The target was the bacterial large ribosomal subunit protein bL21.

Target sequence: MEAVVRTGGKQYLIKEGDRILIEKTGSDVGTEIRFDDILMISDNKKILSDPSELKSFKVSAKVLSNDKGKKLKVFKFRRRQNSKTLNGHRQSYQTVEITSISKGKKK

Starting antibody Fv, with heavy chain (HC) and light chain (LC) each numbered sequentially: VH: EVQLVESGGGLVKPGGSLRLSCAASGFTFSDYPMSWVRQTPEKRLEWVATINEKGDKTYFPDSVQGRFTISRDNAKNSLYLQMNSLRAEDTAVYYCARAKSLLGRLRFLSWGQGTTVTVSS VL: DIVMTQTPLSLSVTPGQPASISCKSSQSLEEVQGASGLNWYLQKPGQSPQLLIYLTRFLASGVPDRFSGSGSGTDFTLKISRVEAEDVGVYYCLQSNERPLTFGGGTKVEIK

Backbone model:
């Protein structure tokens, strides 16, 4: 099962176990977060894009680390290395791991 | 039900002008980028123009850049294509298309029935 | 401009048999998180084109699961696992990786 989520003004195609670099949230390392802005869910190539159908899904991730700059997106899910310079203007990011994409039942 | 209805096609001489219209219904028009795509007599499909949701950004291939203008009126659920300095190679069926971007990549979700433009002496 | 080349130009298929259509780009279609901006459209006789597949492999709403898309780089494939009568028409690929957006020349699918 795959999803497209929007966070920090950017879109991400993800599946469970993926690690992505997103703009820093208000959540600390080790915290589980939920993506509220789901644009697509794909289950065995079947695609759900209707907002009413998407509301039944939950996308969760765990914050793994705090990071700076954008290098990790260019080099896949590798941790960025800032070995030479502190330019002071690099944006703050977090690496998160997608822990679940699931259809939830309302309780 | 999504509906896109094109109009304004016809026969025109080279160097002439036409304005195409597309009436949209069955969806929130202002939420979608819109495009024009044409199909030549040889059945080739060619992208002609795209306009964003607000109407403040437009895009064209070099073949029509400077000759064609795309616009929209979100209050009237209408899309327009102004075609100037028409050439024989502009002869085609012109489709209005409802577009959407995902991951920065555009797709055409819905197409109208088309309106025929013939440019001939 | 990216040139999209489709093969075959036409094919005749016995109902219930598989079909495969190739689309090759003149330059690599850069992936965004494992997906290229490669669409497939079907134009049935007398109709406007309809979206089948986008981002190489995702089926559009209402499209049967006998359709599938795959590929990367310059080589892309549309497969129909069991061709049915309603699958007759001309299939077009489209690259939306960069402007100008460019279509393949089409592949006509007919029933024997």
């Amino acid at each position: 099962m795959e999803a497209v989520v929007r966070t920090g003004g950017k879109q991400y195609l993800i599946k469970e176990g993926d690690r992505i670099l997103i703009e820093k949230t208000g959540s600390d390392v080790g915290t589980e977060i939920r993506f509220d802005d789901i644009l697509m869910i794909s289950d065995n190539k079947k695609i759900l894009s209707d907002p009413s159908e998407l509301k039944s899904f939950k996308v969760s991730a765990k914050v793994l680390s705090n990071d700076k700059g954008k290098k990790l997106k260019v080099f896949k899910f590798r941790r960025r290395q800032n070995s030479k310079t502190l330019n002071g203007h690099r944006q703050s990011y977090q690496t998160v791991e997608i822990t679940s994409i699931s259809k939830g039942k309302k309780k | 039900e999504v509906q896109l209805v094109e109009s304004g096609g016809g026969l025109v001489k080279p160097g002439g002008s036409l304005r195409l219209s597309c009436a949209a219904s069955g969806f929130t028009f202002s939420d979608y980028p819109m495009s024009w795509v044409r199909q030549t007599p040889e059945k080739r499909l060619e992208w002609v123009a795209t306009i964003n949701e607000k109407g403040d950004k437009t895009y064209f291939p070099d073949s029509v850049q400077g000759r064609f203008t795309i616009s929209r009126d979100n209050a009237k659920n209408s899309l327009y294509l102004q075609m100037n300095s028409l050439r024989a190679e502009d002869t085609a069926v012109y489709y209005c298309a409802r577009a959407k971007s995902l991951l920065g990549r555009l797709r055409f979700l819905s197409w109208g029935q088309g309106t025929t433009v013939t440019v001939s002496s | 401009d990216i040139v999209m080349t489709q093969t075959p130009l036409s094919l005749s298929v016995t109902p219930g048999q598989p079909a495969s259509i190739s689309c090759k780009s003149s330059q690599s279609l850069e992936e965004v998180q494992g997906a290229s901006g490669l669409n497939w459209y079907l134009q049935k006789p007398g109709q406007s084109p309809q979206l089948l597949i986008y981002l190489t492999r995702f089926l559009a709403s209402g499209v049967p699961d006998r359709f599938s898309g795959s590929g990367s780089g310059t080589d892309f494939t549309l497969k129909i696992s069991r061709v049915e009568a309603e699958d007759v028409g001309v299939y077009y690929c489209l690259q939306s990786n960069e402007r100008p957006l460019t279509f393949g020349g089409g592949t006509k699918v007919e029933i024997k």

All structures and binding effects described here were predicted by computation, not measured in a laboratory.

## Trial 1

LC Q33Y and LC A35F, both in CDR-L1, were predicted to impair binding. LC Q33 had rested against target Y12 and hydrogen-bonded to the backbone of target L13, which LC A35 only grazed. The variant could not be placed reliably on the target. Two added aromatic rings may have crowded this strand, and the starting design was kept.

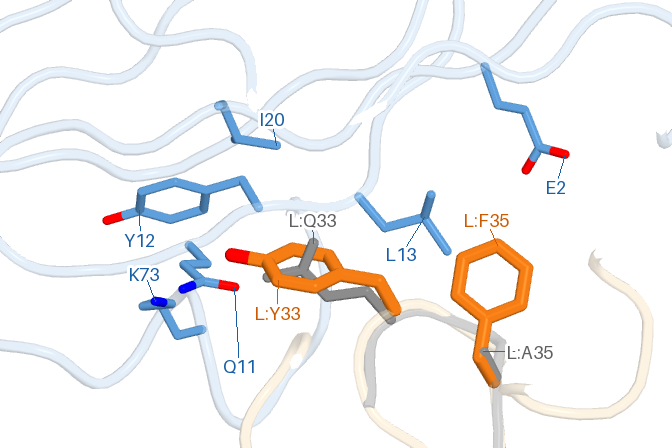
LC Q33Y and LC A35F are overlaid on the earlier pose near target Q11, Y12 and L13, with old side chains gray, new ones orange and target residues blue. Each close-up shows one of several predicted models, with close polar atoms joined by dashes; some don't hold up in repeat predictions, and the text doesn't count them.

## Trial 2

Combining HC L103F with LC Q33T gave a poorer predicted binder than the starting design. HC L103, in CDR-H3, had lain along target Q11, Y12 and L13, its backbone hydrogen-bonded to Q11. No dependable pose emerged. Phenylalanine may have been too bulky there, or threonine too short to replace the glutamine.

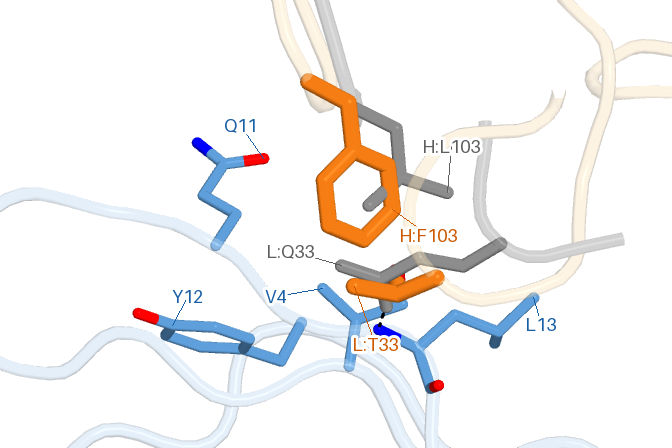
HC L103F and LC Q33T are shown with target V4, Q11, Y12 and L13.

## Trial 3

HC L103I with LC R57F was also predicted to impair binding. LC R57, in CDR-L2, had formed a salt bridge with target E2, which an uncharged phenylalanine cannot make. Isoleucine preserved hydrophobicity at HC 103 but changed its shape. The variant's position was uncertain, and both mutations were dropped.

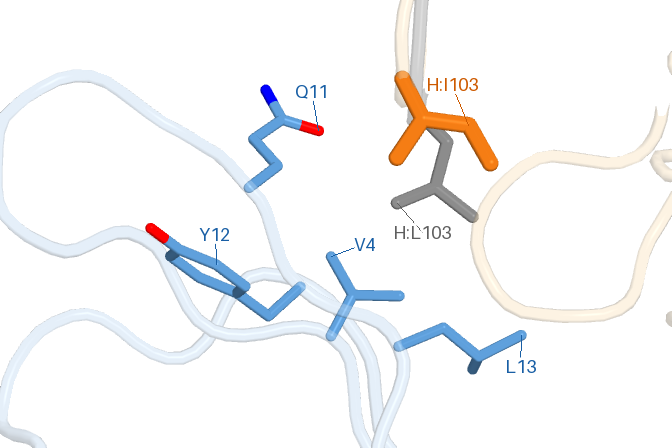
HC L103I is overlaid on the earlier pose beside target V4, Q11, Y12 and L13.

## Trial 4

LC Y54H and LC F58L made the antibody a poorer predicted binder. The framework residue LC Y54 had touched target I47, while LC F58 in CDR-L2 spread across target E2, L13, M40, S42 and I47. Smaller side chains probably covered this largely hydrophobic surface less well, although no reliable pose showed how. The starting design remained the best design so far.

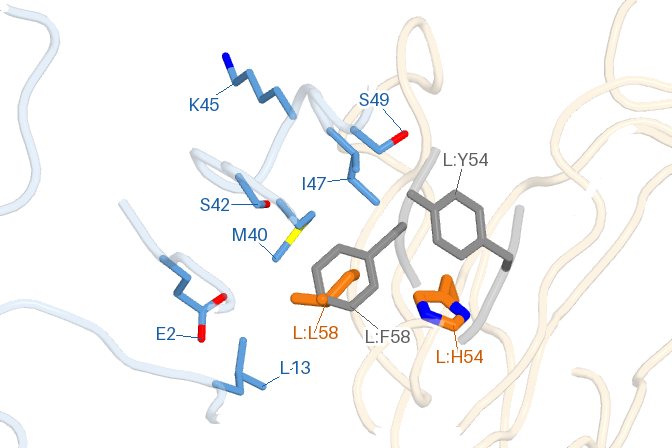
LC F58L and LC Y54H are shown with target residues including L13, M40, S42 and I47.

## Trial 5

Pairing HC L103Q with LC Q33Y was predicted to impair binding. Both original residues had contacted the target strand around Y12 and L13, and the variant found no convincing placement. An amide in place of leucine may have weakened the nonpolar contact, while tyrosine may have been unable to reproduce the hydrogen bond of LC Q33.

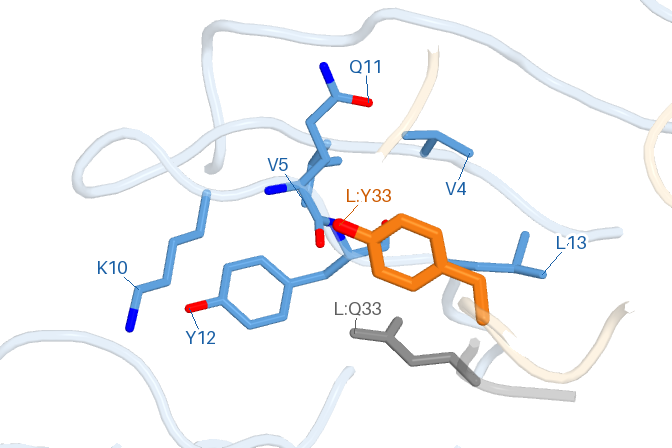
LC Q33Y is overlaid on the earlier pose near target Q11, Y12 and L13.

## Trial 6

LC L59Q and LC N97S were predicted to improve binding. LC 59, in CDR-L2, lay against target K45 both before and after, and LC 97, in CDR-L3, made no lasting target contact in either form. Glutamine may suit the surroundings of a charged loop residue better than leucine, but these contacts did not explain the gain. Both mutations were carried forward in the new best design so far.

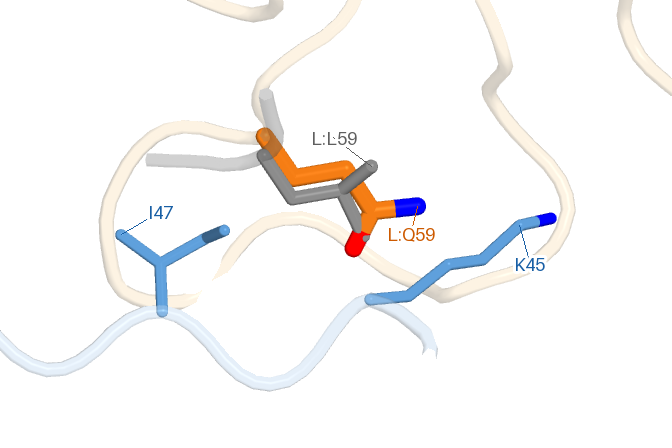
LC L59Q is shown with target K45 and I47.

## Trial 7

HC L102S with LC F58Q produced a much poorer predicted binder than the trial 6 design. HC L102, in CDR-H3, had nestled against target V4, L39 and M40, and LC F58 had covered target L13, M40, S42 and I47. The variant had no trustworthy pose. Making both residues polar probably removed much of the hydrophobic contact around target M40.

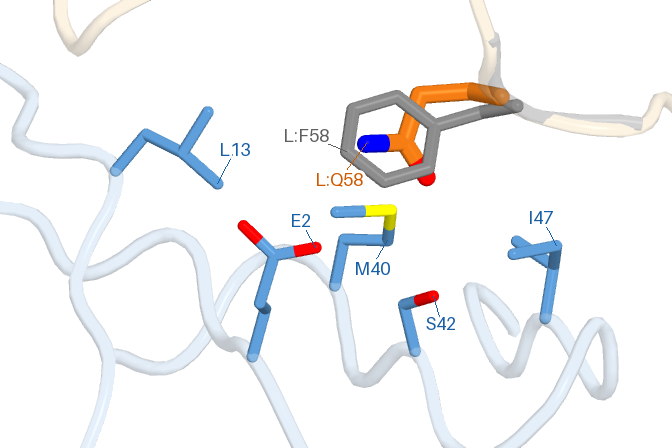
LC F58Q is overlaid on the earlier pose among target E2, L13, M40, S42 and I47.

## Trial 8

LC Q33L and LC R57H were predicted to impair binding. The pose shifted, and leucine at LC 33 met target V4, L13 and M40, giving up glutamine's contact with target Y12 and its hydrogen bond to the L13 backbone. Histidine, shorter than arginine and mostly uncharged, lost the salt bridge to target E2. HC L103 also left target Y12, and LC F58 left target L13 and S42.

A salt bridge appeared between HC E53 and target R6, along with hydrogen bonds from the HC S101 backbone to target Q11 and from LC Y54 to target S49. These apparently did not make up for the losses, and the variant was discarded.

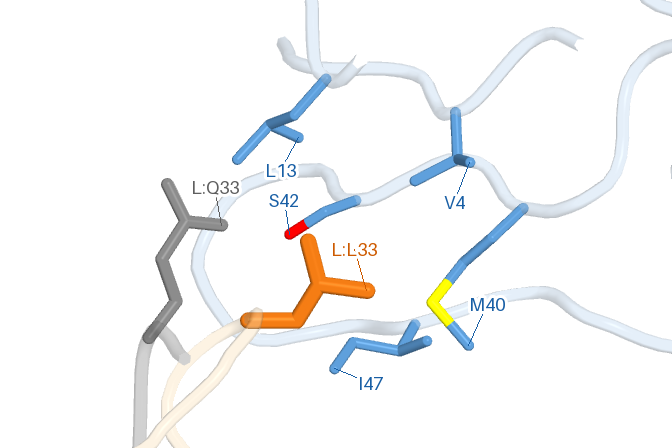
LC Q33L is shown near target V4, L13 and M40, with the old binder overlaid on the new pose.

## Trial 9

The conservative pair HC L102I and HC L103I gave a poorer predicted binder. HC I102 kept target V4 and L39 but lost M40. HC I103 kept target V4 and Q11, including the backbone hydrogen bond, but lost Y12 and L13. Elsewhere, LC Y54 gained contact with target M40 and I47, and LC Q59 formed a backbone-to-backbone hydrogen bond with target K45.

Isoleucine branches closer to the backbone than leucine does. The lost contacts suggested that this surface depended on shape as well as hydrophobicity.

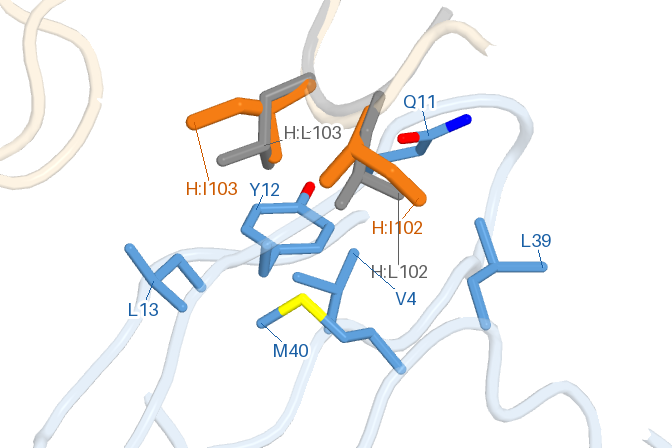
HC L102I and HC L103I are shown with target V4, Q11, Y12, L13, L39 and M40.

## Trial 10

HC L102K with HC L103M was predicted to impair binding severely, and the variant could not be positioned with confidence. Lysine brought a charge to the site that had faced target V4, L39 and M40, where burying it would probably be costly. The flexible methionine may also have fitted the neighboring strand less snugly. The trial 6 design was retained.

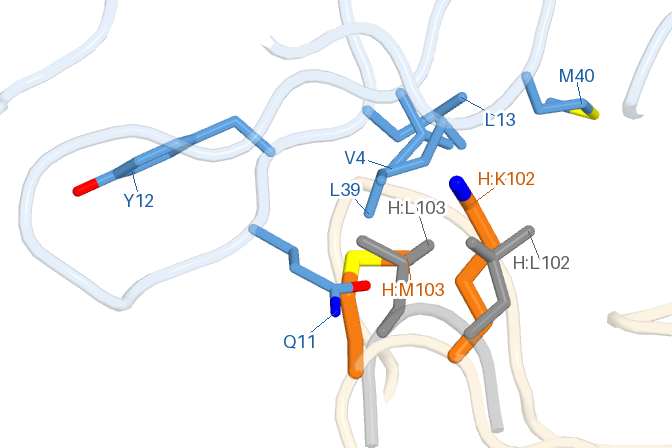
HC L102K and HC L103M are overlaid on the earlier pose near target V4, Y12, L13, L39 and M40.

## Trial 11

LC E31D and LC V32I, in CDR-L1, yielded a better predicted binder. LC V32 had only brushed target L13, LC E31 had no persistent target contact, and neither replacement made one. The contacts therefore offered no explanation, although an effect on the loop's conformation was possible. This variant became the best design so far.

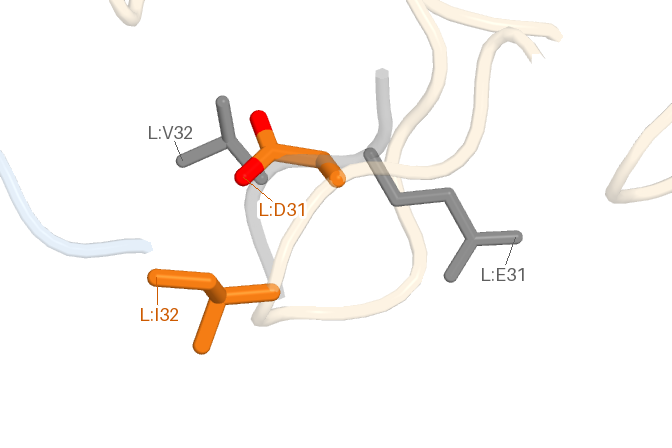
LC V32I and LC E31D are shown, with no target residue near enough to be drawn.

## Trial 12

HC L103F and LC F58L made a far poorer predicted binder than the trial 11 design. The mutations exchanged the leucine along target V4, Q11, Y12 and L13 with the phenylalanine over target L13, M40, S42 and I47. Overall composition was unchanged, yet no credible pose remained, suggesting that at least one site needed its particular side-chain shape.

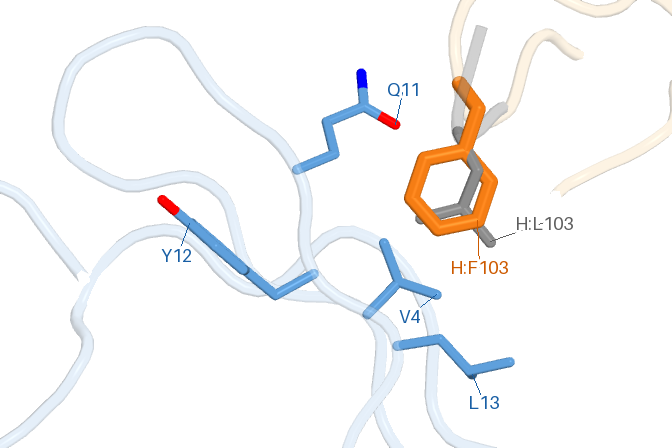
HC L103F is shown beside target V4, Q11, Y12 and L13.

## Trial 13

LC F58V with LC Q59F was predicted to impair binding greatly. LC Q59 had only skimmed target K45 and I47, whereas LC F58 had made broad contact. The variant's placement was unresolved, but moving the ring one position along probably failed to replace the coverage of target L13 and M40. Neither mutation was kept.

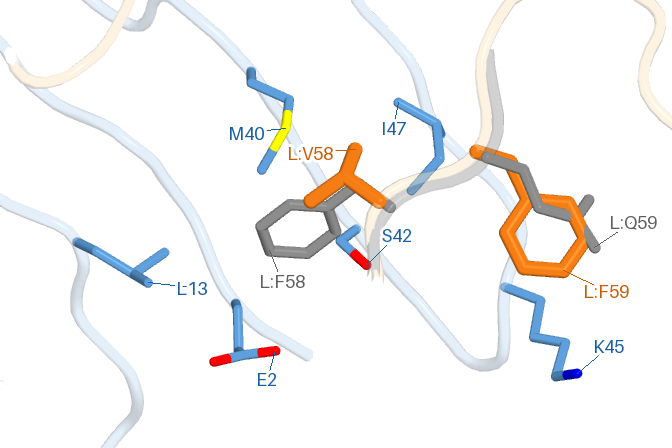
LC F58V and LC Q59F are overlaid on the earlier pose near target L13, M40, S42, K45 and I47.

## Trial 14

HC L109I in CDR-H3 and LC R99L in CDR-L3 were predicted to improve binding. Neither position touched the target consistently before or after, so any benefit was presumably indirect. LC Q33 even lost its hydrogen bond to the target L13 backbone, suggesting that this bond was dispensable. Both mutations entered the best design so far.

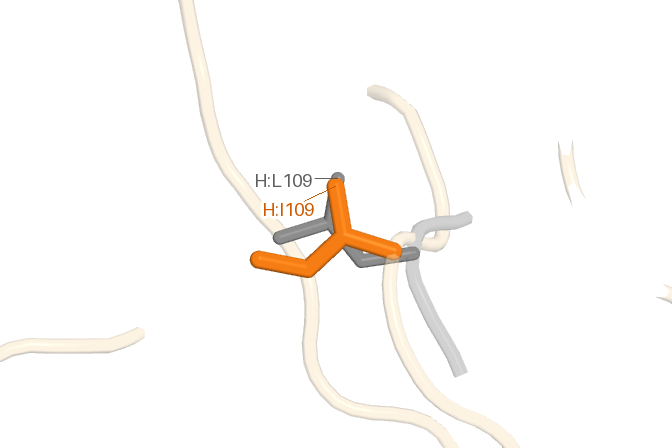
HC L109I is shown, with no target residue within drawing range.

## Trial 15

With LC Q33L and LC F58V, the antibody was a much poorer predicted binder than the trial 14 design. It adopted a different pose, in which LC 33 extended its contact from target L13 to M40 and S42 as well. Valine at LC 58 retained only target I47. The leucine thus reached residues that the ring had covered, but evidently did not compensate for the change.

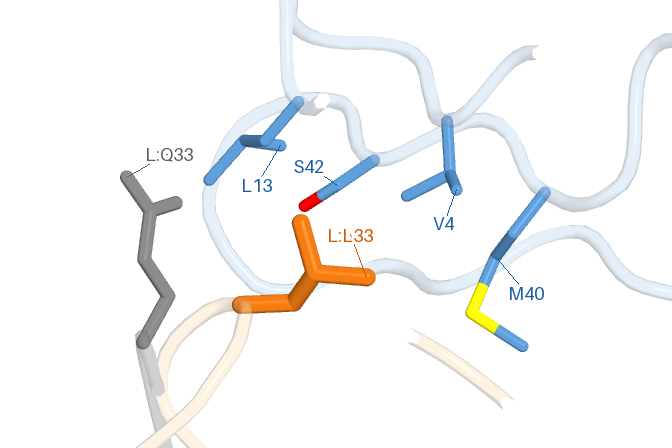
LC Q33L is shown with target V4, L13, M40 and S42, with the old binder overlaid on the new pose.

## Trial 16

HC L103E and LC F58P were predicted to impair binding sharply, and no reliable pose was found. Glutamate put a negative charge where leucine had met target V4, Y12 and L13. Proline removed the ring over target M40 and I47 and may also have distorted CDR-L2. Either change could have contributed.

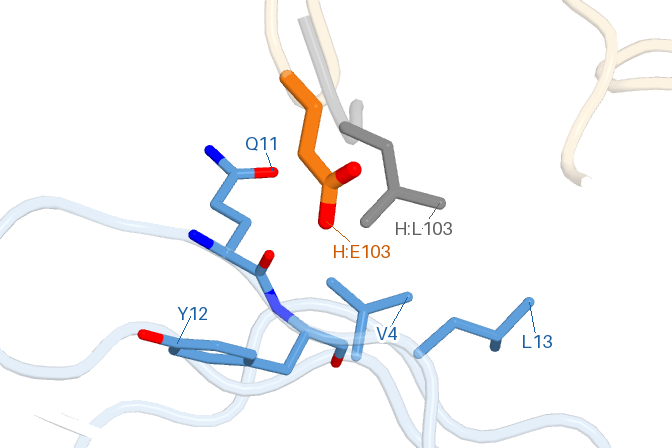
HC L103E is overlaid on the earlier pose beside target V4, Q11, Y12 and L13.

## Trial 17

HC L103I with LC Y54Q gave a far poorer predicted binder. As in trial 9, isoleucine kept target V4, Q11 and the backbone hydrogen bond but lost Y12 and L13. LC Q54 rested on target I47, where tyrosine had lightly touched M40, I47 and S49. LC Q59 gained side-on contact and a backbone hydrogen bond with target K45, plus a hydrogen bond to K46, while LC Q33 lost target L13. The added loop contacts apparently could not offset the losses along the strand, and the variant was dropped.

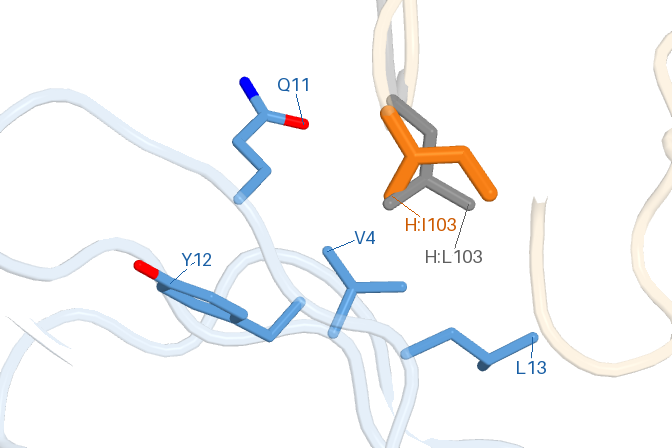
HC L103I is shown with target V4, Q11, Y12 and L13.

## The final design

The trial 14 design was the best overall and a far better predicted binder than the start, with a modelled interface of moderate confidence. It carried HC L109I and LC E31D, V32I, L59Q, N97S and R99L.

Final sequence: VH: EVQLVESGGGLVKPGGSLRLSCAASGFTFSDYPMSWVRQTPEKRLEWVATINEKGDKTYFPDSVQGRFTISRDNAKNSLYLQMNSLRAEDTAVYYCARAKSLLGRLRFISWGQGTTVTVSS VL: DIVMTQTPLSLSVTPGQPASISCKSSQSLEDIQGASGLNWYLQKPGQSPQLLIYLTRFQASGVPDRFSGSGSGTDFTLKISRVEAEDVGVYYCLQSSELPLTFGGGTKVEIK

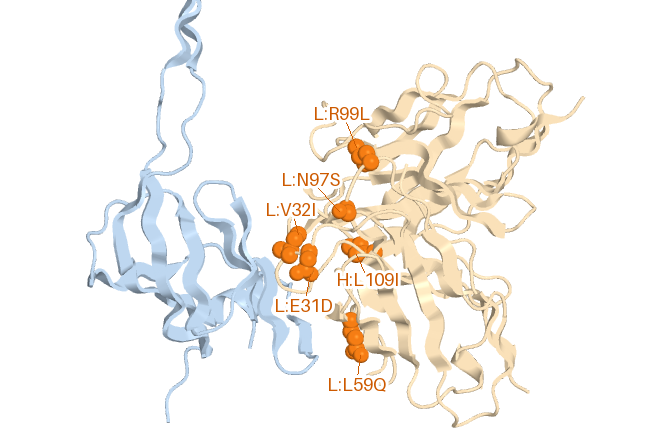
The final complex is shown with the target pale blue, the binder pale orange and the side chains that differ from the start as orange spheres.

## What the predictions favored

The predictions favored a close hydrophobic fit to the target's strands. Leucine at HC 102 covered target V4, L39 and M40. Leucine at HC 103 covered target V4, Q11, Y12 and L13, with a backbone hydrogen bond to Q11. An aromatic ring at LC 58 spanned target L13, M40, S42 and I47. Around this core, arginine at LC 57 paired with target E2, glutamine at LC 33 touched target L13, and the backbone of LC D65 hydrogen-bonded to target K45.

Mutations always came in pairs, so individual effects remained inferences. Even so, the predictions argued against polar or charged residues in the core, isoleucine for either leucine, a bulkier ring at HC 103 and a smaller residue at LC 58. They also disfavored variants that replaced LC Q33, Y54 or R57. The gains came from leaving these residues intact and changing positions at the edge of the interface or outside it.